Holo-[acyl-carrier-protein] synthase, here from Bacillota, is the enzyme that activates acyl carrier protein by attaching its phosphopantetheine arm. The site considered is a mostly helical patch of its surface, bordered by a loop and by strands.

The target sequence is: MELRNGMDLVEVDRIARAMETGPFLRRFFSPEEQAYFLLRKQAPQTVAANFAAKEAFAKAMGTGVRGFALREVAVLRDPLGRPYLALSGRAAALGEGWRFAVSLTHTQTTAGAVITAWKE

The starting design, a helical minibinder of 89 residues, is: MKEFNKLLEQFLQALLELREKDPAAHKDAANLLDDFLYALEKKSVKGMKRVVKTNYKKIKKYSKKNPKTVKRIFKLAVKMIKVFAKANQ

Backbone model:
Amino acid sequence: MELRNGMDLVEVDRIARAMETGPFLRRFFSPEEQAYFLLRKQAPQTVAANFAAKEAFAKAMGTGVRGFALREVAVLRDPLGRPYLALSGRAAALGEGWRFAVSLTHTQTTAGAVITAWKE
Amino acid sequence: MKEFNKLLEQFLQALLELREKDPAAHKDAANLLDDFLYALEKKSVKGMKRVVKTNYKKIKKYSKKNPKTVKRIFKLAVKMIKVFAKANQ
Repeated sequence: MELRNGMDLVEVDRIARAMETGPFLRRFFSPEEQAYFLLRKQAPQTVAANFAAKEAFAKAMGTGVRGFALREVAVLRDPLGRPYLALSGRAAALGEGWRFAVSLTHTQTTAGAVITAWKE
Repeated sequence: MKEFNKLLEQFLQALLELREKDPAAHKDAANLLDDFLYALEKKSVKGMKRVVKTNYKKIKKYSKKNPKTVKRIFKLAVKMIKVFAKANQ
């Protein structure tokens, strides 16, 4: 078994300010994520947590130069509200053969994510 | 906007169901949603209608494998446009 992990912390205020820039959500988030944010009244903490998870994924896969767009790493929720990764494009190629677990957390000021990746 | 949000949630659910059953169909339907949300951001009813029309040919080919879900995605998109247009008149 091969095991990797990555973690990232993101300041919610930085995300809130970035969201004021017109293309931010479309540039960095999948359409499914964008729809989810709309349903959650675009709470900056939710956006920041998803953003942190994308950065944590990049760290887990060992890429300083990503080779994929962050929107290709979608952070979605199952019916129980549990986060999971849905990969597309170059991110899907990088993740081929890997399984992922996602943990998200936030306060009013900080969002964090841990990605655990493993191969059998 | 309550009705619009309910329709958007149903659209998202249908899209995520499609991901399980037909990843190729999901990819094209996700692109529809991406363009639709862009047109919505611009508050362009004409843009939203164009997005649905443009993507119809690309997505209807998946009806053979997923007839109910593909039909539902288009019905929801059209209904969202109608609700949005009425609320903004």

None of these binders has been made or assayed, so every structure and every effect on binding is a computed prediction. Each round mutates the best design so far, called the parent, and compares the variant with it. At the outset, the binder has no reliably modelled position on the target.

Round 1 makes A30R in the binder's second helix, and the ranking is essentially unchanged. A methyl group gives way to a long, positively charged side chain, but neither version docks convincingly, so there are no dependable contacts to compare. The parent keeps A30.

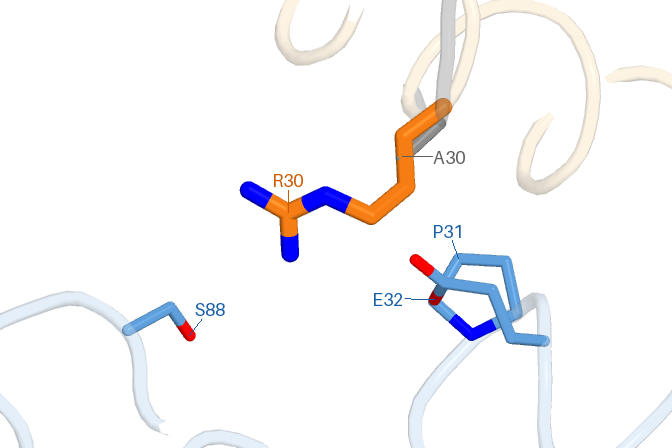
A30R near target P31, E32 and S88, with the old side chain in gray, the new one in orange and target residues in blue. Here and below, any dashes link polar atoms that lie close in one sampled model; the description keeps to bonds found in a majority of the models.

In round 2, L33I, also in the second helix, ranks lower and is dropped. Isoleucine branches closer to the backbone than leucine and is less at home in a helix, which may be the cost. With the placement still uncertain, contacts cannot confirm this.

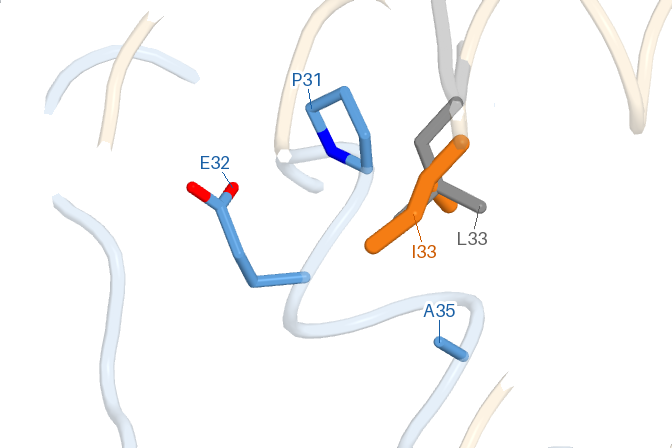
L33I beside target P31, E32 and A35.

Round 3 tries E9K in the first helix, and the predicted effect is positive. The binder now takes up a defined position, with K9 lying against target L39. Lysine's charge sits at the end of a hydrocarbon chain that can cover a leucine, though the charge reversal may also help in ways this contact does not reveal. K9 is carried forward.

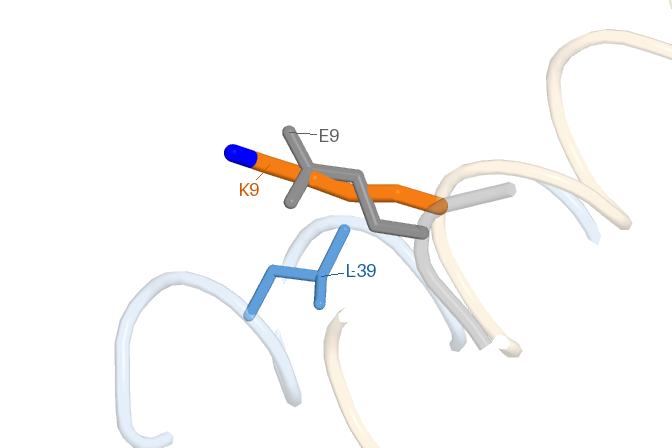
E9K next to target L39.

L12H, one turn along the same helix, ranks higher in round 4 and joins the parent. Both leucine and histidine rest against target E32. A polar ring could be a reasonable neighbour for a carboxylate, but no new hydrogen bond appears, and the contacts leave the gain unexplained.

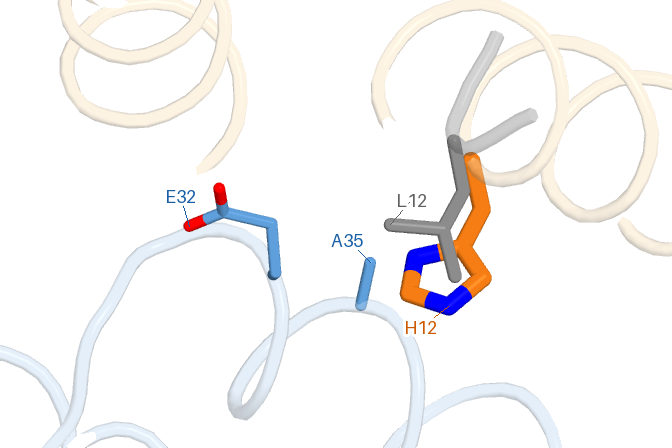
L12H with target E32 and A35.

For D34E in round 5, the predicted effect is positive. In the second helix, the binder's D34 forms salt bridges with target R26 and R71, touches P31 and hydrogen-bonds to Q34. Glutamate preserves the R71, P31 and Q34 interactions, while trading the R26 salt bridge for packing and a hydrogen bond involving the backbone. Elsewhere, binder A30 settles against target P31, and binder L8 loses touch with target A35. The extra methylene plausibly lets the acid reach its polar partners from a more comfortable position. E34 is retained.

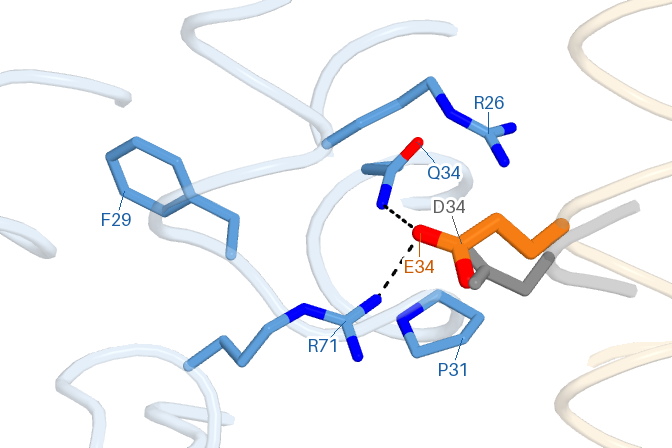
D34E among target R26, F29, P31, Q34 and R71.

Round 6 introduces V83A in the fourth helix, with no appreciable change in rank. Neither valine nor alanine makes lasting contact with the target, so the smaller side chain removes nothing from the interface. The parent stays as it is.

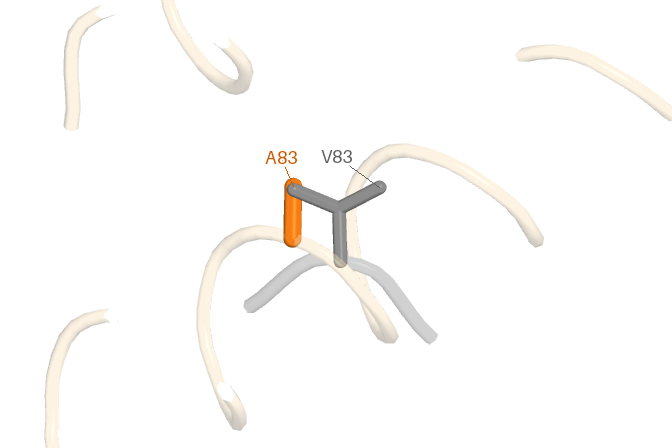
V83A, with no target residue close enough to draw.

K82E, in round 7, also ranks level with the parent and is not adopted. This fourth-helix position is off the interface with either residue, which probably explains why even a charge reversal goes unnoticed.

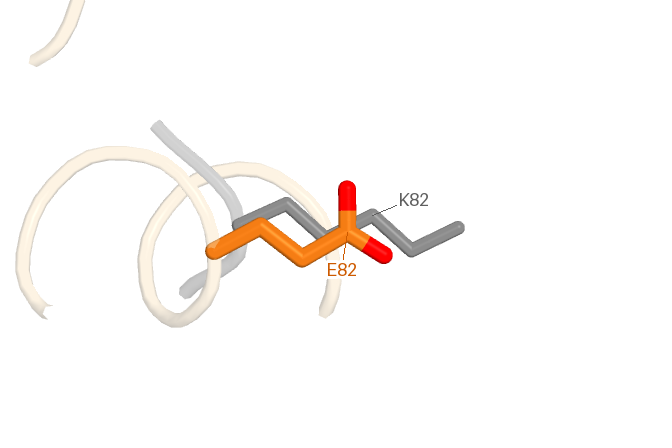
K82E, with no target residue in drawing range.

Round 8 makes L37H, and the predicted effect is strongly negative. From the second helix, L37 lies against target Q34 and A35; with histidine there, the binder no longer docks reliably. The small target alanine offers a nonpolar surface that seems to suit leucine much better than a flat, polar ring. L37 stays.

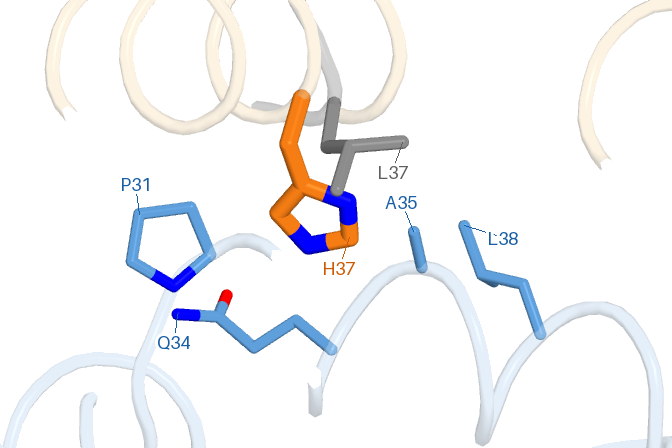
L37H facing target P31, Q34, A35 and L38.

With K6R in round 9, the predicted effect is neutral. Although position 6 belongs to the first helix, which does meet the target, neither lysine nor arginine finds a steady partner there. The parent keeps its lysine.

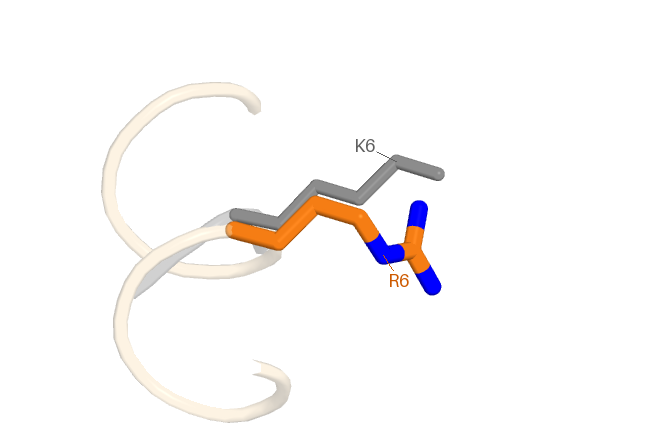
K6R, with no target residue near enough to show.

In round 10, Y38N ranks lower. The binder's Y38, in the second helix, leans on target R26. Asparagine still touches that arginine and even adds a hydrogen bond, yet the parent with Y38 remains ahead. A broad aromatic face probably covers arginine better than a small amide does, and an exposed hydrogen bond, competing with water, may be poor compensation.

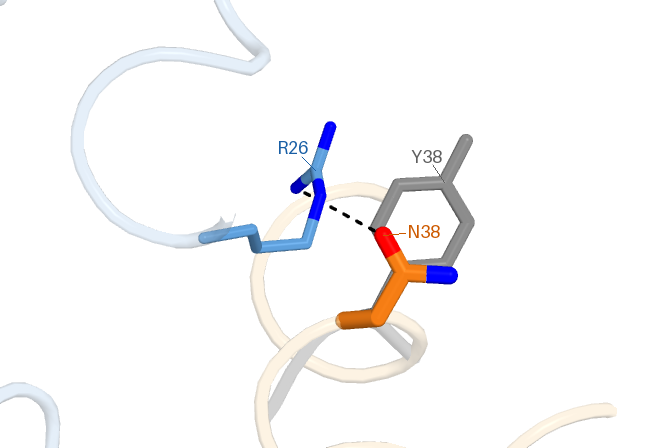
Y38N against target R26.

Round 11 combines H12L/R50K/V83A, and the variant ranks higher. Position 12 returns to leucine and meets target E32, as histidine did. Positions 50 and 83, in the third and fourth helices, stay clear of the target before and after. V83A alone was neutral, and histidine was earlier preferred at 12, so the contacts give no clear account of this gain and no single mutation can take the credit. All three pass into the new parent.

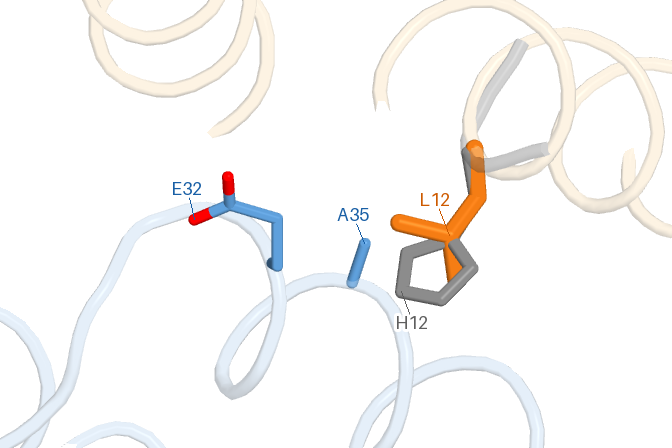
H12L with target E32 and A35.

R19K, in round 12, ranks far lower despite conserving the charge. From the first helix, R19 rests on target A86 and hydrogen-bonds to the backbone of target L87. Lysine keeps the hydrogen bond but loses the contact with A86. This suggests that arginine's reach and flat guanidinium group matter, beyond its positive charge. R19 is kept.

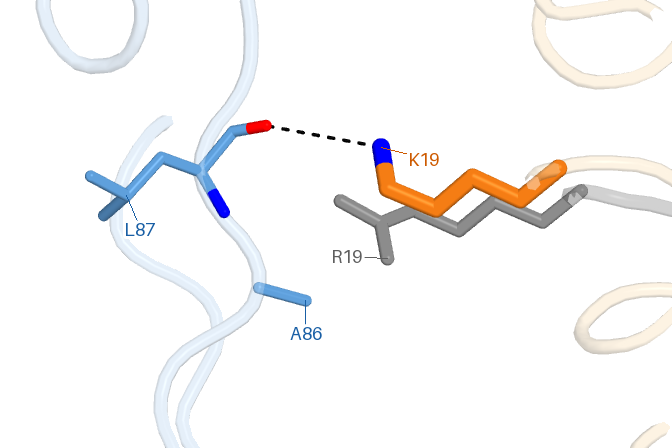
R19K beside target A86 and L87.

Round 13 tests A30E, and the predicted effect is sharply negative. The parent's A30 sits against target P31, whereas the glutamate variant has no dependable placement. A larger, acidic side chain may crowd the proline and be repelled by nearby target E32. Arginine was neutral here, but in a design that had no defined interface to disturb. Alanine remains.

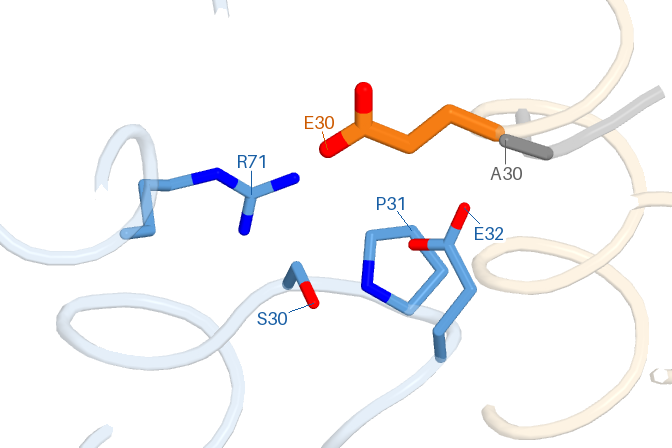
A30E, laid onto the earlier design's pose, near target S30, P31, E32 and R71.

The combination L8W/L16W/H26N ranks far lower in round 14 and is discarded. In the parent's first helix, L8 nestles against target A35, L38 and L39, while L16 only grazes E32, L76 and Y84. H26, in the second helix, hydrogen-bonds to target E32. The variant cannot be placed with confidence. The tryptophans may be too bulky, or asparagine may fail to replace the histidine's bond, but these possibilities cannot be separated.

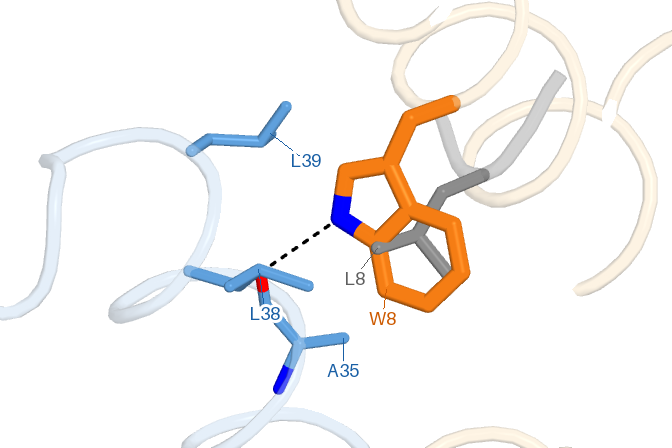
L8W with target A35, L38 and L39.

Round 15 brings L12K/R19M/E41D, with a strongly negative predicted effect. Reliable docking is again lost, and with it L12's contact with target E32, R19's contacts with target A86 and L87, and the salt bridge from E41, in the second helix, to target R26. The mutations put a charge in place of a leucine, remove a guanidinium group and shorten an acid. Round 12 makes the loss of R19 a reasonable suspect, though any of them could contribute. The parent is unchanged.

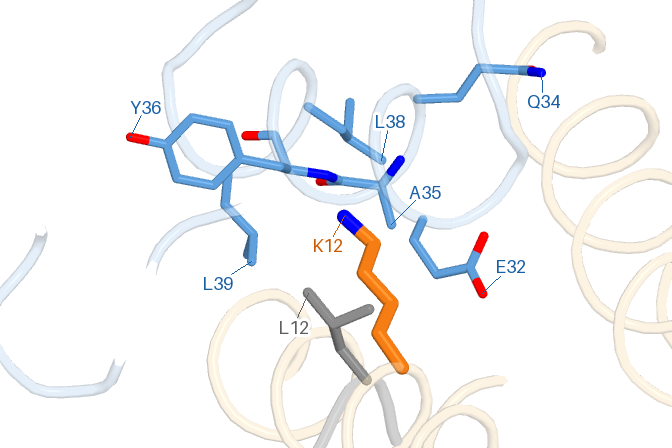
L12K, laid onto the earlier design's pose, near target E32, Q34, A35, Y36, L38 and L39.

In round 16, L16A ranks higher. Leucine only brushes target E32, L76 and Y84, and alanine keeps just a faint contact with Y84. The more telling change is one turn away, where binder R19 gives up its hydrogen bond to the target's L87 backbone and forms a salt bridge with E32. Trimming a side chain that contributes little packing appears to make room for a neighbour to pair with the acid. A16 is carried forward.

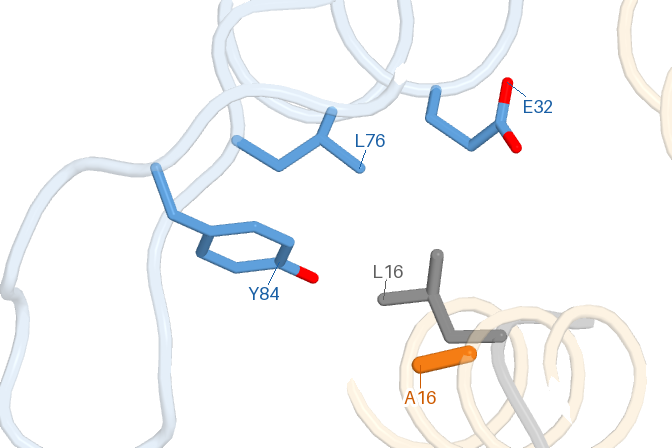
L16A near target E32, L76 and Y84.

For L8Y/K9W/L37T in round 17, the predicted effect is markedly negative. Y8 touches target A35 and L39 just as leucine does, but W9 leaves L39 for target Y36 and R77. T37 only skims target Q34, A35 and L38, where leucine sat firmly on Q34 and A35. The rest of the interface shifts too: binder L33, E34 and L40 gain packing against target E32, Q34 and L38, respectively, while binder L15 loses E32. Looser packing at 37 would agree with round 8, although the aromatic residues may share the blame. None of these mutations is kept.

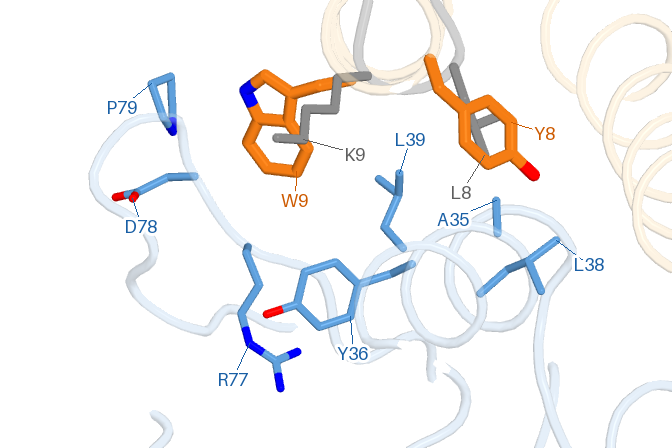
L8Y/K9W near target A35, Y36, L38, L39 and R77.

Round 18 makes R72L in the fourth helix, and the ranking barely moves. Neither the charged nor the nonpolar side chain engages the target steadily, so the parent retains R72.

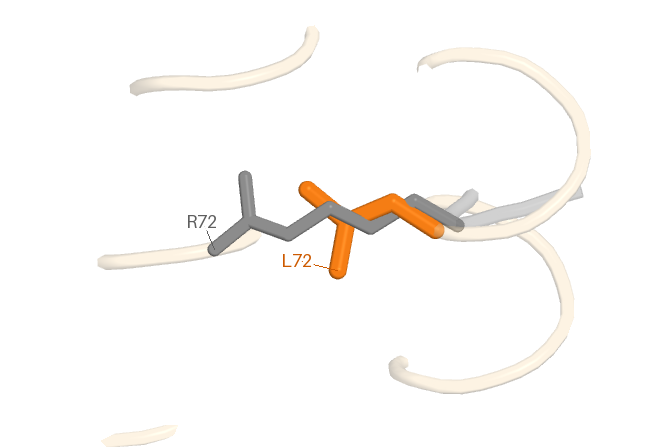
R72L, with no target residue close enough to appear.

The best design overall is the one from round 16, which differs from the start by E9K/L16A/D34E/R50K/V83A. It ranks far higher than the starting design, and its interface is predicted with confidence.

Its sequence is: MKEFNKLLKQFLQALAELREKDPAAHKDAANLLEDFLYALEKKSVKGMKKVVKTNYKKIKKYSKKNPKTVKRIFKLAVKMIKAFAKANQ

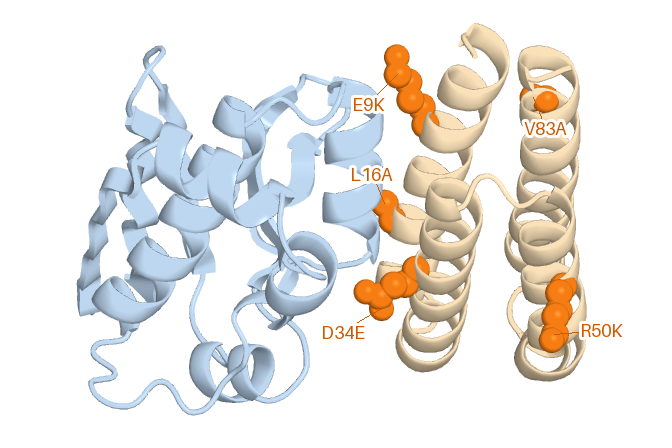
The whole final complex, with the target in pale blue, the binder in pale orange and side chains that differ from the start as orange spheres.

For this target, the predictions favor a pair of binder helices that lay aliphatic side chains over an exposed helix and surround them with matched polar groups. Binder L8, L12, L33 and L37 gather around target A35, while N5, L8 and K9 cover target L39. Leucine is the best-supported choice at 37, whereas position 12 also accepts histidine. Target E32 is met by a salt bridge from R19, a hydrogen bond from H26 and packing from L12 and L15. Position 19 favors arginine, which also rests on target A86, and nearby position 16 does better with alanine than with leucine.

The target's basic edge calls for glutamates. Binder E34 pairs with target R71 while contacting P31 and Q34, and binder E41 pairs with target R26, which is also covered by the aromatic ring of Y38. The predictions disfavor lysine at 19, glutamate at 30, histidine at 37, asparagine at 38 and, on weaker evidence, isoleucine at 33. Large aromatics at 8, 9 and 16 warrant caution, though they were tried only in combinations. Single mutations at 6, 72, 82 and 83, away from the interface, offer little predicted benefit.